Engineer: This site on a bacterial nucleotidyltransferase mixes positive and negative charges with polar and hydrophobic side chains on a mostly helical surface. An antibody Fv has to complement them all at once.

Target: MERLKQRIALAKKALITLQELENEPESKVRRDASIQRFEYSFEAMWKLAKQYLNEIEGLDIGSPKGVIRACFQVNILTHAQAQQALTMADDRNLISHTYNEFLAEEIYGRIKDYQILMWDWLNQLAKSLDRTQLPPK

Starting Fv: VH: QITLKESGPTLVKPTQTLTLTCTFSGFSLDNDDIAVSWIRQPPGKALEWLASIYAEDPKINNPSLKSRLTVTKDTSKNQVVLTMTNMDPVDTATYYCARSDEGEHNLYVFDVWGQGTLVTVSS VL: DIQMTQSPSSLSTSVGDRVTITCRASQGIGSDLAWYQQKPGKAPKLLIYAASTLESGVASRFSGSGSGTDFTFTISSLQPEDVATYFCQQQDRSPVTFGQGTKLEIK

Folding the sequences together gives this model.
């Protein structure tokens, strides 16, 4: 439980660093920074969801796509959100294995939507966790 | 051509365990976008999704049946196996395996189905 | 679980007629709906997904529309080979669920 709250805080910090780049003028430096911050924001986010599924739902899942699918299964993500998150995971894999200028431009064009998705995902997990922790009146 | 075929016993006694095998060709479960699912149809009733399996974990089961279901795979043989414990006459149904491709369609859109196998549970 | 209710339960009409089948979800499902055709003794065949997207290789006389809770499946001009039972399926929420079907016959 305390480990989940720590992972929520880490994911929030990561997403804030990604969001802050919106205040920078467009440049290749901003693009490359956004991709790097997307990478570690995605890592923080899916690791948070993995921990949630393990501690709250009793599910032991070792892959990002598996975690996303299970979040649909337990109704943390809607179908549309799960579809978008699976595409996001594919883009994260492409960065790690096949990075080039053309791919960088393509992924950069989707990062704003991925940022919004990751905030919604985090908020849904946090909301679900709070419901299990509500004190008695 | 993509094909799936269900095989296993057609008659099971109550309380016994059912084991069904889905053998497929024309695709591989090495592709992380592809799932094989088990779906059943009791006589004269609606289809019911049972479970899905992907190249990478997890195995995803219908919550109402999750304690009774196990799905495993053998990617080298292009096979998926459903095991369902404590069979009851209400489990009498035609059992299908079906494919979904998240790269071409959305989650849980079943684009190719096996012919199905009728499993009767009788005392 | 989301319940899917189809109407009518059976339908008998003539070759060349327009056929309309409806599907209602017990709660909003956006556009996360598929339509299947099932002939006697055969597996379902995917016709439409995402409420209105026609599957590759499916005849253009088949169409789907709707969003939210109310969905419509249409055959613009009924053909003899269209005799089957038609099912809707939602995939918006787990577990994914199916309608009970509409049996279509030619009179």
């Amino acid at each position: 439980m305390e480990r989940l709250k720590q992972r929520i805080a880490l994911a929030k910090k990561a997403l804030i660093t990604l969001q802050e780049l919106e205040n920078e003028p467009e440049s290749k430096v901003r693009r490359d920074a956004s991709i790097q911050r997307f990478e570690y924001s995605f890592e923080a986010m899916w690791k948070l969801a993995k921990q949630y599924l393990n501690e709250i739902e009793g599910l032991d899942i070792g892959s990002p796509k598996g975690v996303i699918r299970a979040c649909f299964q337990v109704n943390i993500l809607t179908h549309a959100q799960a579809q978008q998150a699976l595409t996001m995971a594919d883009d994260r894999n492409l960065i790690s294995h096949t990075y080039n200028e053309f791919l960088a431009e393509e992924i950069y064009g989707r990062i704003k939507d991925y940022q919004i998705l990751m905030w919604d995902w985090l908020n849904q997990l946090a909301k679900s966790l709070d419901r299990t922790q509500l004190p008695p009146k | 051509q993509i094909t799936l075929k269900e095989s296993g016993p057609t008659l099971v006694k109550p309380t016994q365990t059912l084991t069904l095998t889905c053998t497929f060709s024309g695709f591989s479960l090495d592709n992380d976008d592809i799932a094989v699912s088990w779906i059943r149809q009791p006589p004269g009733k609606a289809l019911e999704w049972l479970a899905s399996i992907y190249a990478e974990d997890p195995k995803i089961n219908n919550p109402s049946l999750k304690s009774r279901l196990t799905v495993t795979k053998d990617t080298s043989k292009n096979q998926v196996v459903l095991t369902m414990t404590n069979m009851d006459p209400v489990d009498t149904a035609t059992y299908y395996c079906a494919r979904s491709d998240e790269g071409e369609h959305n989650l849980y859109v079943f684009d190719v189905w096996g012919q199905g196998t009728l499993v009767t549970v009788s005392s | 679980d989301i319940q899917m209710t189809q109407s009518p339960s059976s339908l008998s009409t003539s070759v060349g007629d327009r056929v309309t089948i409806t599907c209602r979800a017990s709660q909003g499902i956006g556009s996360d709906l598929a339509w299947y055709q099932q002939k006697p003794g055969k597996a379902p065949k995917l016709l439409i997904y995402a409420a209105s997207t026609l599957e590759s290789g499916v005849a253009s006389r088949f169409s789907g529309s709707g969003s939210g809770t109310d969905f419509t499946f249409t055959i613009s001009s009924l053909q003899p080979e269209d005799v089957a039972t038609y099912f809707c399926q939602q995939q918006d929420r787990s577990p994914v669920t199916f309608g009970q079907g509409t049996k279509l016959e030619i009179k």

Analyst: Every structure and outcome here is a model's prediction, not an experimental result. Numbering runs sequentially along each chain.

Engineer: Does heavy-chain D33N/N106S do anything to binding at all?

Analyst: Yes, it greatly strengthens predicted binding, and the variant becomes the template, the best design so far and the base for further edits. Heavy-chain D33 forms a salt bridge with target K65 but sits near target D90. Asparagine hydrogen-bonds to the lysine, plausibly without that repulsion. In CDR-H3, serine swaps packing against target H79 for a hydrogen bond, while heavy-chain E102 gains contacts with target Q83 and L86. The edits share the credit.

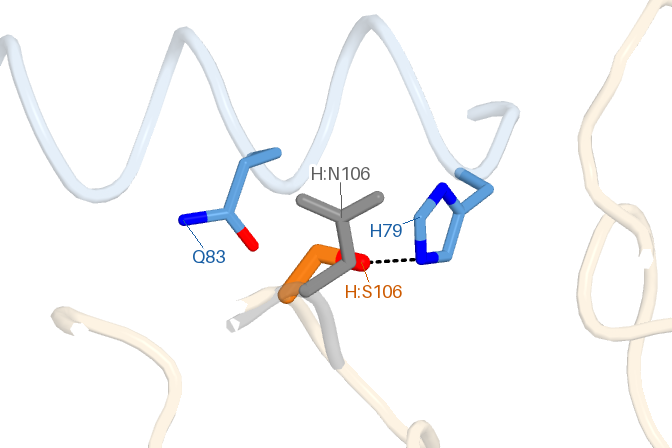
Heavy-chain N106S beside target H79 and Q83, with the old side chain gray, the new one orange and target residues blue. Each close-up shows one of several predicted models, with close polar atoms joined by dashes; only those that persist from model to model count as bonds in the text.

Engineer: Could heavy-chain G103K with light-chain Q91I give a tighter hold?

Analyst: Yes, a tighter hold is predicted, and both edits join the template. The glycine has no steady contact, whereas lysine forms a salt bridge with target D90. Isoleucine rests against target H79, as glutamine does. The new charge pair is a plausible cause, though this round doesn't isolate it.

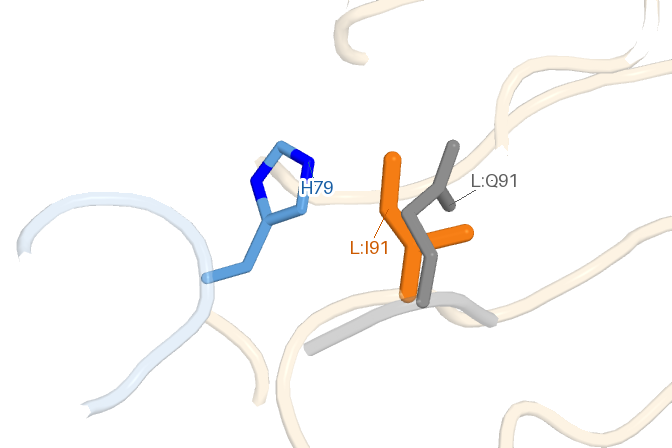
Light-chain Q91I beside target H79.

Engineer: Might heavy-chain K103G/L107I bind more poorly?

Analyst: Yes, far poorer binding is expected, so the template stands. Glycine gives up the bridge to target D90. Leucine lies against target H79, A82 and L86; isoleucine reaches target F72 but loses A82, L86 and the backbone hydrogen bond to H79. Branching nearer the backbone may fit this surface less well.

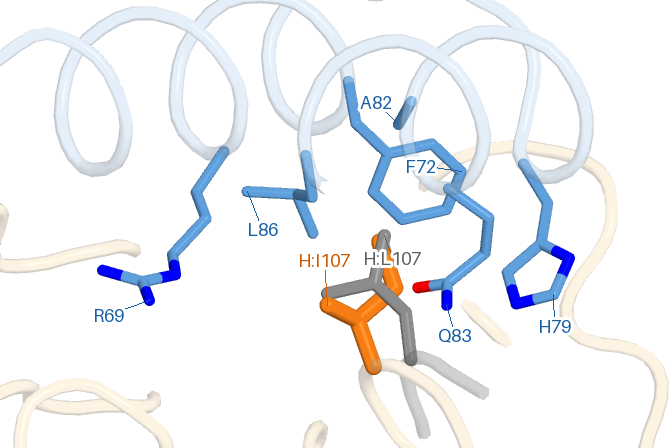
Heavy-chain L107I among target F72, H79, A82, Q83 and L86.

Engineer: Can you tell me whether heavy-chain Y54F/E102D damages the interface?

Analyst: Yes, predicted binding suffers, and neither edit is kept. Either ring lies against target R69, and either acid pairs with it. The shorter aspartate, however, loses the backbone hydrogen bond to target Q83, and heavy-chain L107 stops packing against target H79 and A82. Shortening the acid may pull CDR-H3 out of place.

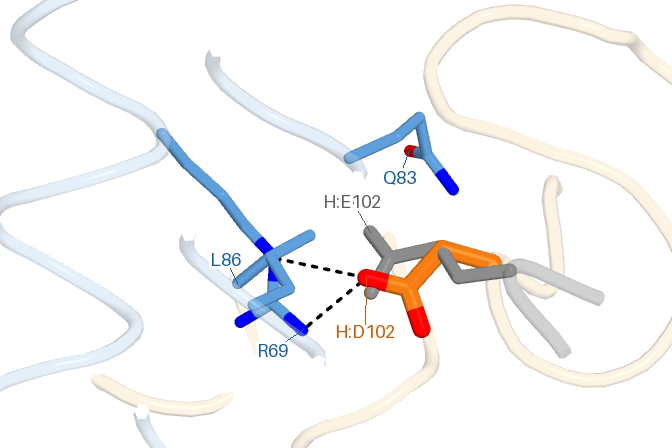
Heavy-chain E102D with target R69, Q83 and L86.

Engineer: Characterise the effect of heavy-chain K59M/L107H.

Analyst: Very unfavourable: modelled binding falls sharply, and the template stays. Neither residue at heavy-chain 59 steadily touches the target. Histidine keeps leucine's backbone hydrogen bonds but trades target A82 and L86 for R69, suggesting that a polar ring suits the hydrophobic patch poorly. In CDR-H2, heavy-chain D57 gains a hydrogen bond to target S63, while heavy-chain P58 leaves target I61.

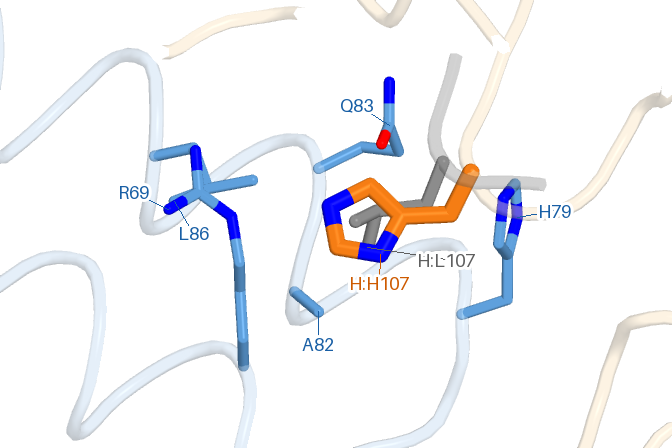
Heavy-chain L107H among target R69, H79, A82, Q83 and L86.

Engineer: Does heavy-chain L107K with light-chain R93H change binding?

Analyst: Yes, it greatly weakens predicted binding, so both are dropped. Lysine loses target A82 and L86 and brings positive charge near target R69. That may unsettle the loop, since heavy-chain K103 also loses its salt bridge. Light-chain R93 hydrogen-bonds to the backbone of target N75, which histidine only grazes.

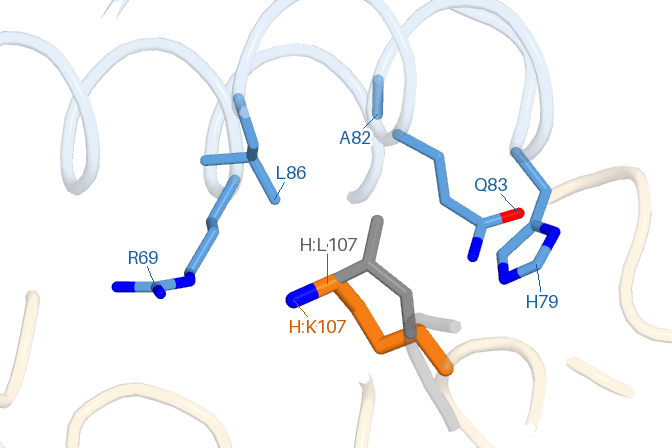
Heavy-chain L107K among target R69, H79, A82, Q83 and L86.

Engineer: Could heavy-chain S106Q/Y108D tighten the hold?

Analyst: No, the computed hold is far looser, and the template is unchanged. Glutamine touches target H79 without serine's hydrogen bond. Tyrosine lies against target F72, whereas aspartate, small and charged, scarcely reaches that ring. Heavy-chain L107 also shifts from target A82 and L86 to F72, so disrupted hydrophobic packing probably contributes.

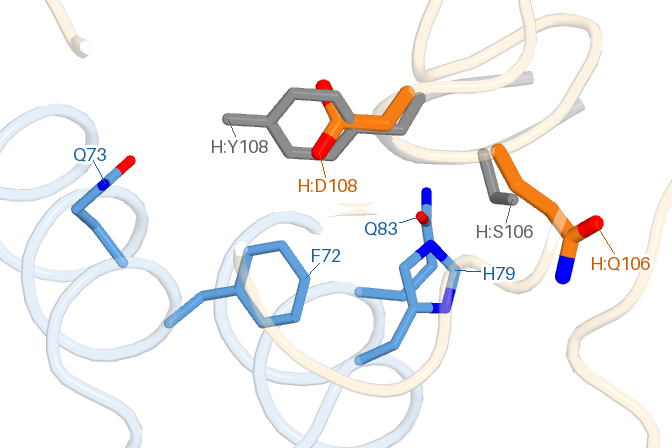
Heavy-chain S106Q/Y108D with target F72, Q73, H79 and Q83.

Engineer: Might heavy-chain I60W/K103N be expected to bind more poorly?

Analyst: Yes, poorer binding is expected, and neither carries forward. In the template, heavy-chain I60 has no steady contact; tryptophan reaches from CDR-H2 to target L59, A70 and Q73. Asparagine, though, only brushes target D90. The lost salt bridge may outweigh the added packing, but tryptophan's own effect is unresolved.

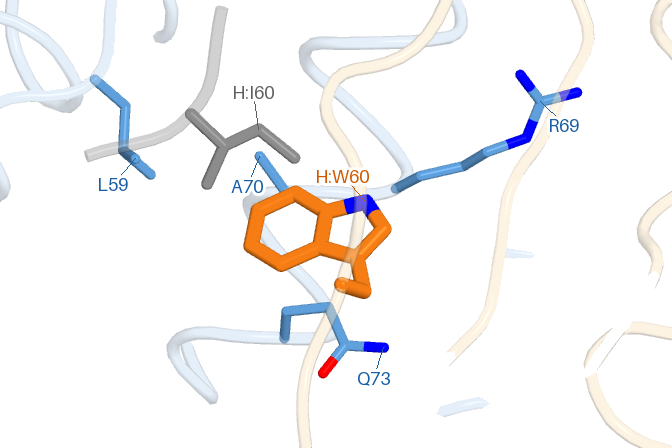
Heavy-chain I60W near target L59, R69, A70 and Q73, with the old binder laid onto the new pose.

Engineer: Would you say heavy-chain N61S/Y108F damages the interface?

Analyst: No, predicted binding holds about level, and the template is retained. Serine makes a backbone hydrogen bond to target Q73 where asparagine has no steady contact. Phenylalanine meets target F72 just as tyrosine does, suggesting that the ring matters more than its hydroxyl.

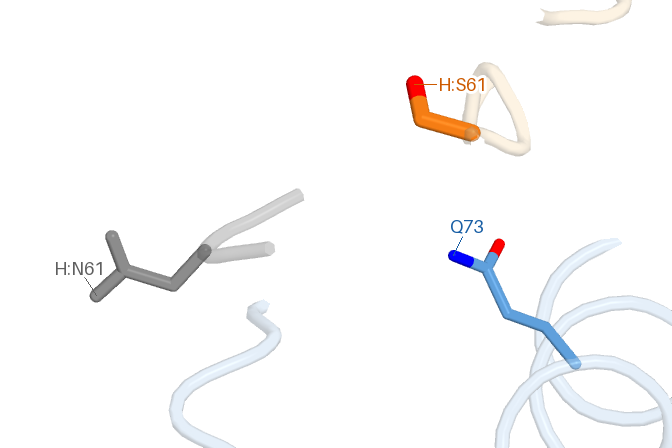
Heavy-chain N61S near target Q73, with the old binder laid onto the new pose.

Engineer: Characterise heavy-chain I60F with light-chain D32S.

Analyst: Favourable: modelled binding improves, and this becomes the template. Phenylalanine settles against target R69, A70 and Q73, where isoleucine makes no lasting contact. In CDR-L1, serine preserves aspartate's hydrogen bond and packing with target H79. The added aromatic surface is the visible difference, although removing the light-chain charge could also help.

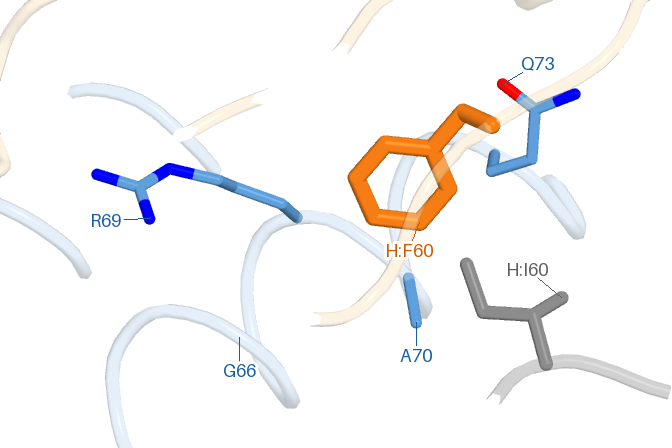
Heavy-chain I60F near target G66, R69, A70 and Q73, with the old binder laid onto the new pose.

Engineer: Does light-chain S32W/I91H do anything to binding?

Analyst: Yes, it weakens predicted binding and is set aside. Tryptophan adds contact with target A80 but loses serine's hydrogen bond to H79, and histidine only skims the target H79 ring that isoleucine rests on. Light-chain D92, R93 and S94 each lose a contact too, so the extra bulk may displace CDR-L3.

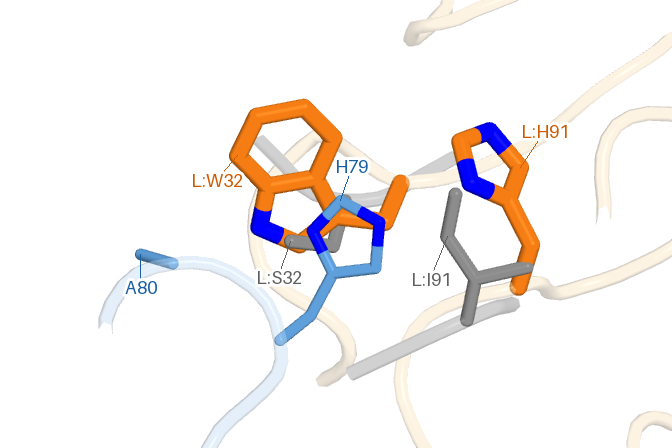
Light-chain S32W/I91H beside target H79 and A80.

Engineer: Could light-chain S32E/S94G give a firmer grip?

Analyst: No, the computed hold stays similar, so the template remains. Glutamate keeps serine's contacts with target H79. Glycine retains the backbone hydrogen bond to target N75 but sheds the contacts with target F72 and Q73. The contacts don't explain why that loss costs so little.

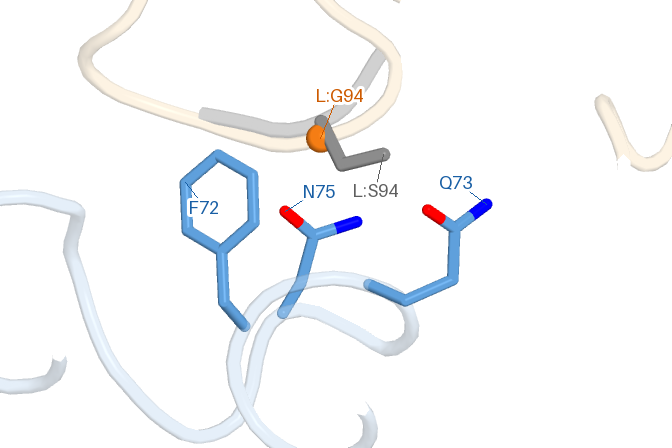
Light-chain S94G with target F72, Q73 and N75.

Engineer: Might heavy-chain E102L with light-chain R93D bind more poorly?

Analyst: Yes, far poorer binding is expected, and neither edit stays. In the template, the glutamate pairs with target R69 and the arginine bonds to the backbone of target N75. Leucine cannot form a salt bridge, and aspartate reverses arginine's charge. Either could matter, but this variant cannot be placed reliably on the target, so its contacts are unknown.

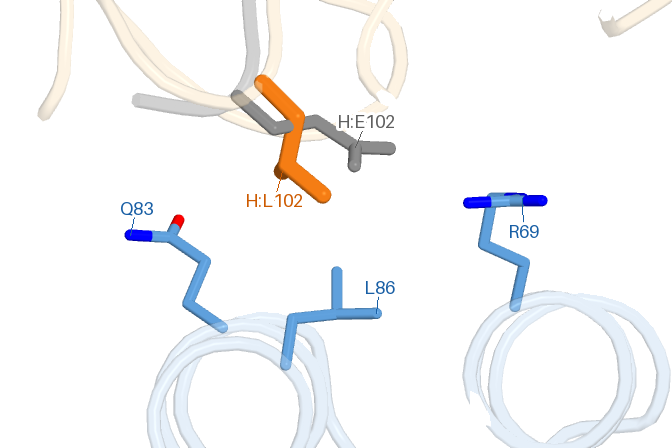
Heavy-chain E102L with target R69, Q83 and L86.

Engineer: Can you tell whether heavy-chain D32N/E102S harms the interface?

Analyst: Yes, binding is predicted to suffer, and the template stands. Two salt bridges disappear, from heavy-chain D32 to target K65 and from heavy-chain E102 to target R69. Both replacements still make hydrogen bonds, which probably substitute poorly for charge pairing. Heavy-chain L107 also moves its packing from target H79 and A82 to R69 and Q83.

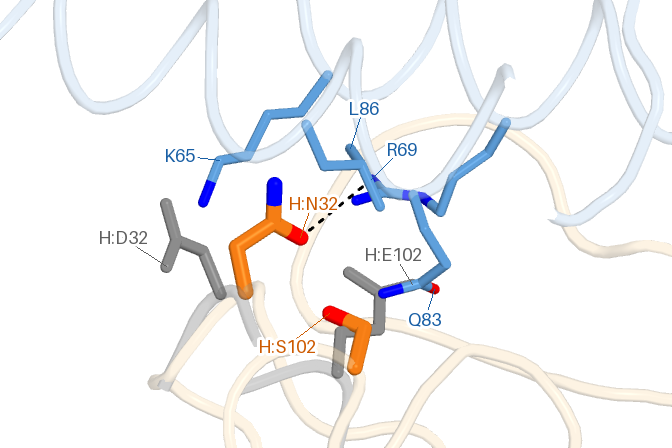
Heavy-chain D32N/E102S with target K65, R69, Q83 and L86.

Engineer: Which design comes out best overall?

Analyst: The one carrying heavy-chain D33N/I60F/G103K/N106S and light-chain D32S/Q91I. It is predicted to bind far better than the start, with a confidently modelled interface.

Its sequence: VH: QITLKESGPTLVKPTQTLTLTCTFSGFSLDNDNIAVSWIRQPPGKALEWLASIYAEDPKFNNPSLKSRLTVTKDTSKNQVVLTMTNMDPVDTATYYCARSDEKEHSLYVFDVWGQGTLVTVSS VL: DIQMTQSPSSLSTSVGDRVTITCRASQGIGSSLAWYQQKPGKAPKLLIYAASTLESGVASRFSGSGSGTDFTFTISSLQPEDVATYFCQQIDRSPVTFGQGTKLEIK

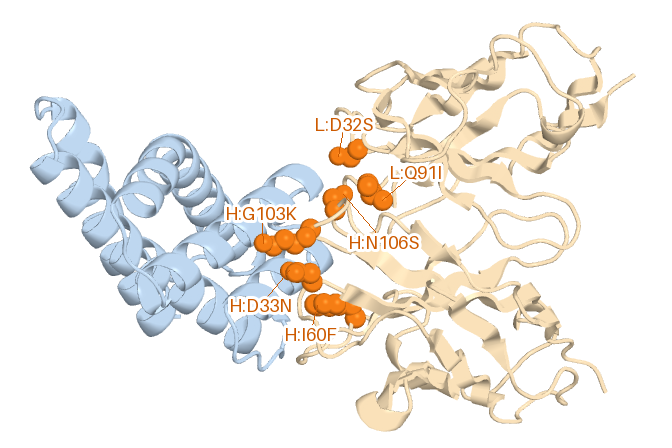
The final complex, with the target pale blue, the binder pale orange and side chains that differ from the start as orange spheres.

Engineer: What does this target want from a binder?

Analyst: The edits come in pairs, so individual preferences are inferences. The predictions favour matched charges: heavy-chain D32 facing target K65, heavy-chain E102 facing target R69, and heavy-chain K103 facing target D90, with neutral asparagine at heavy-chain 33.

For packing, they favour leucine at heavy-chain 107 against target H79, A82 and L86, an aromatic ring at heavy-chain 108 against target F72, and phenylalanine at heavy-chain 60. Around target H79, they favour serine at heavy-chain 106, isoleucine at light-chain 91, and a hydrogen-bonding serine or glutamate at light-chain 32. Light-chain R93 appears worth keeping, while heavy-chain 61 and light-chain 94 seem more tolerant.

They argue against removing the three salt bridges, shortening heavy-chain E102, placing like charges near target R69 or D90, crowding target H79, or replacing heavy-chain L107, even with isoleucine.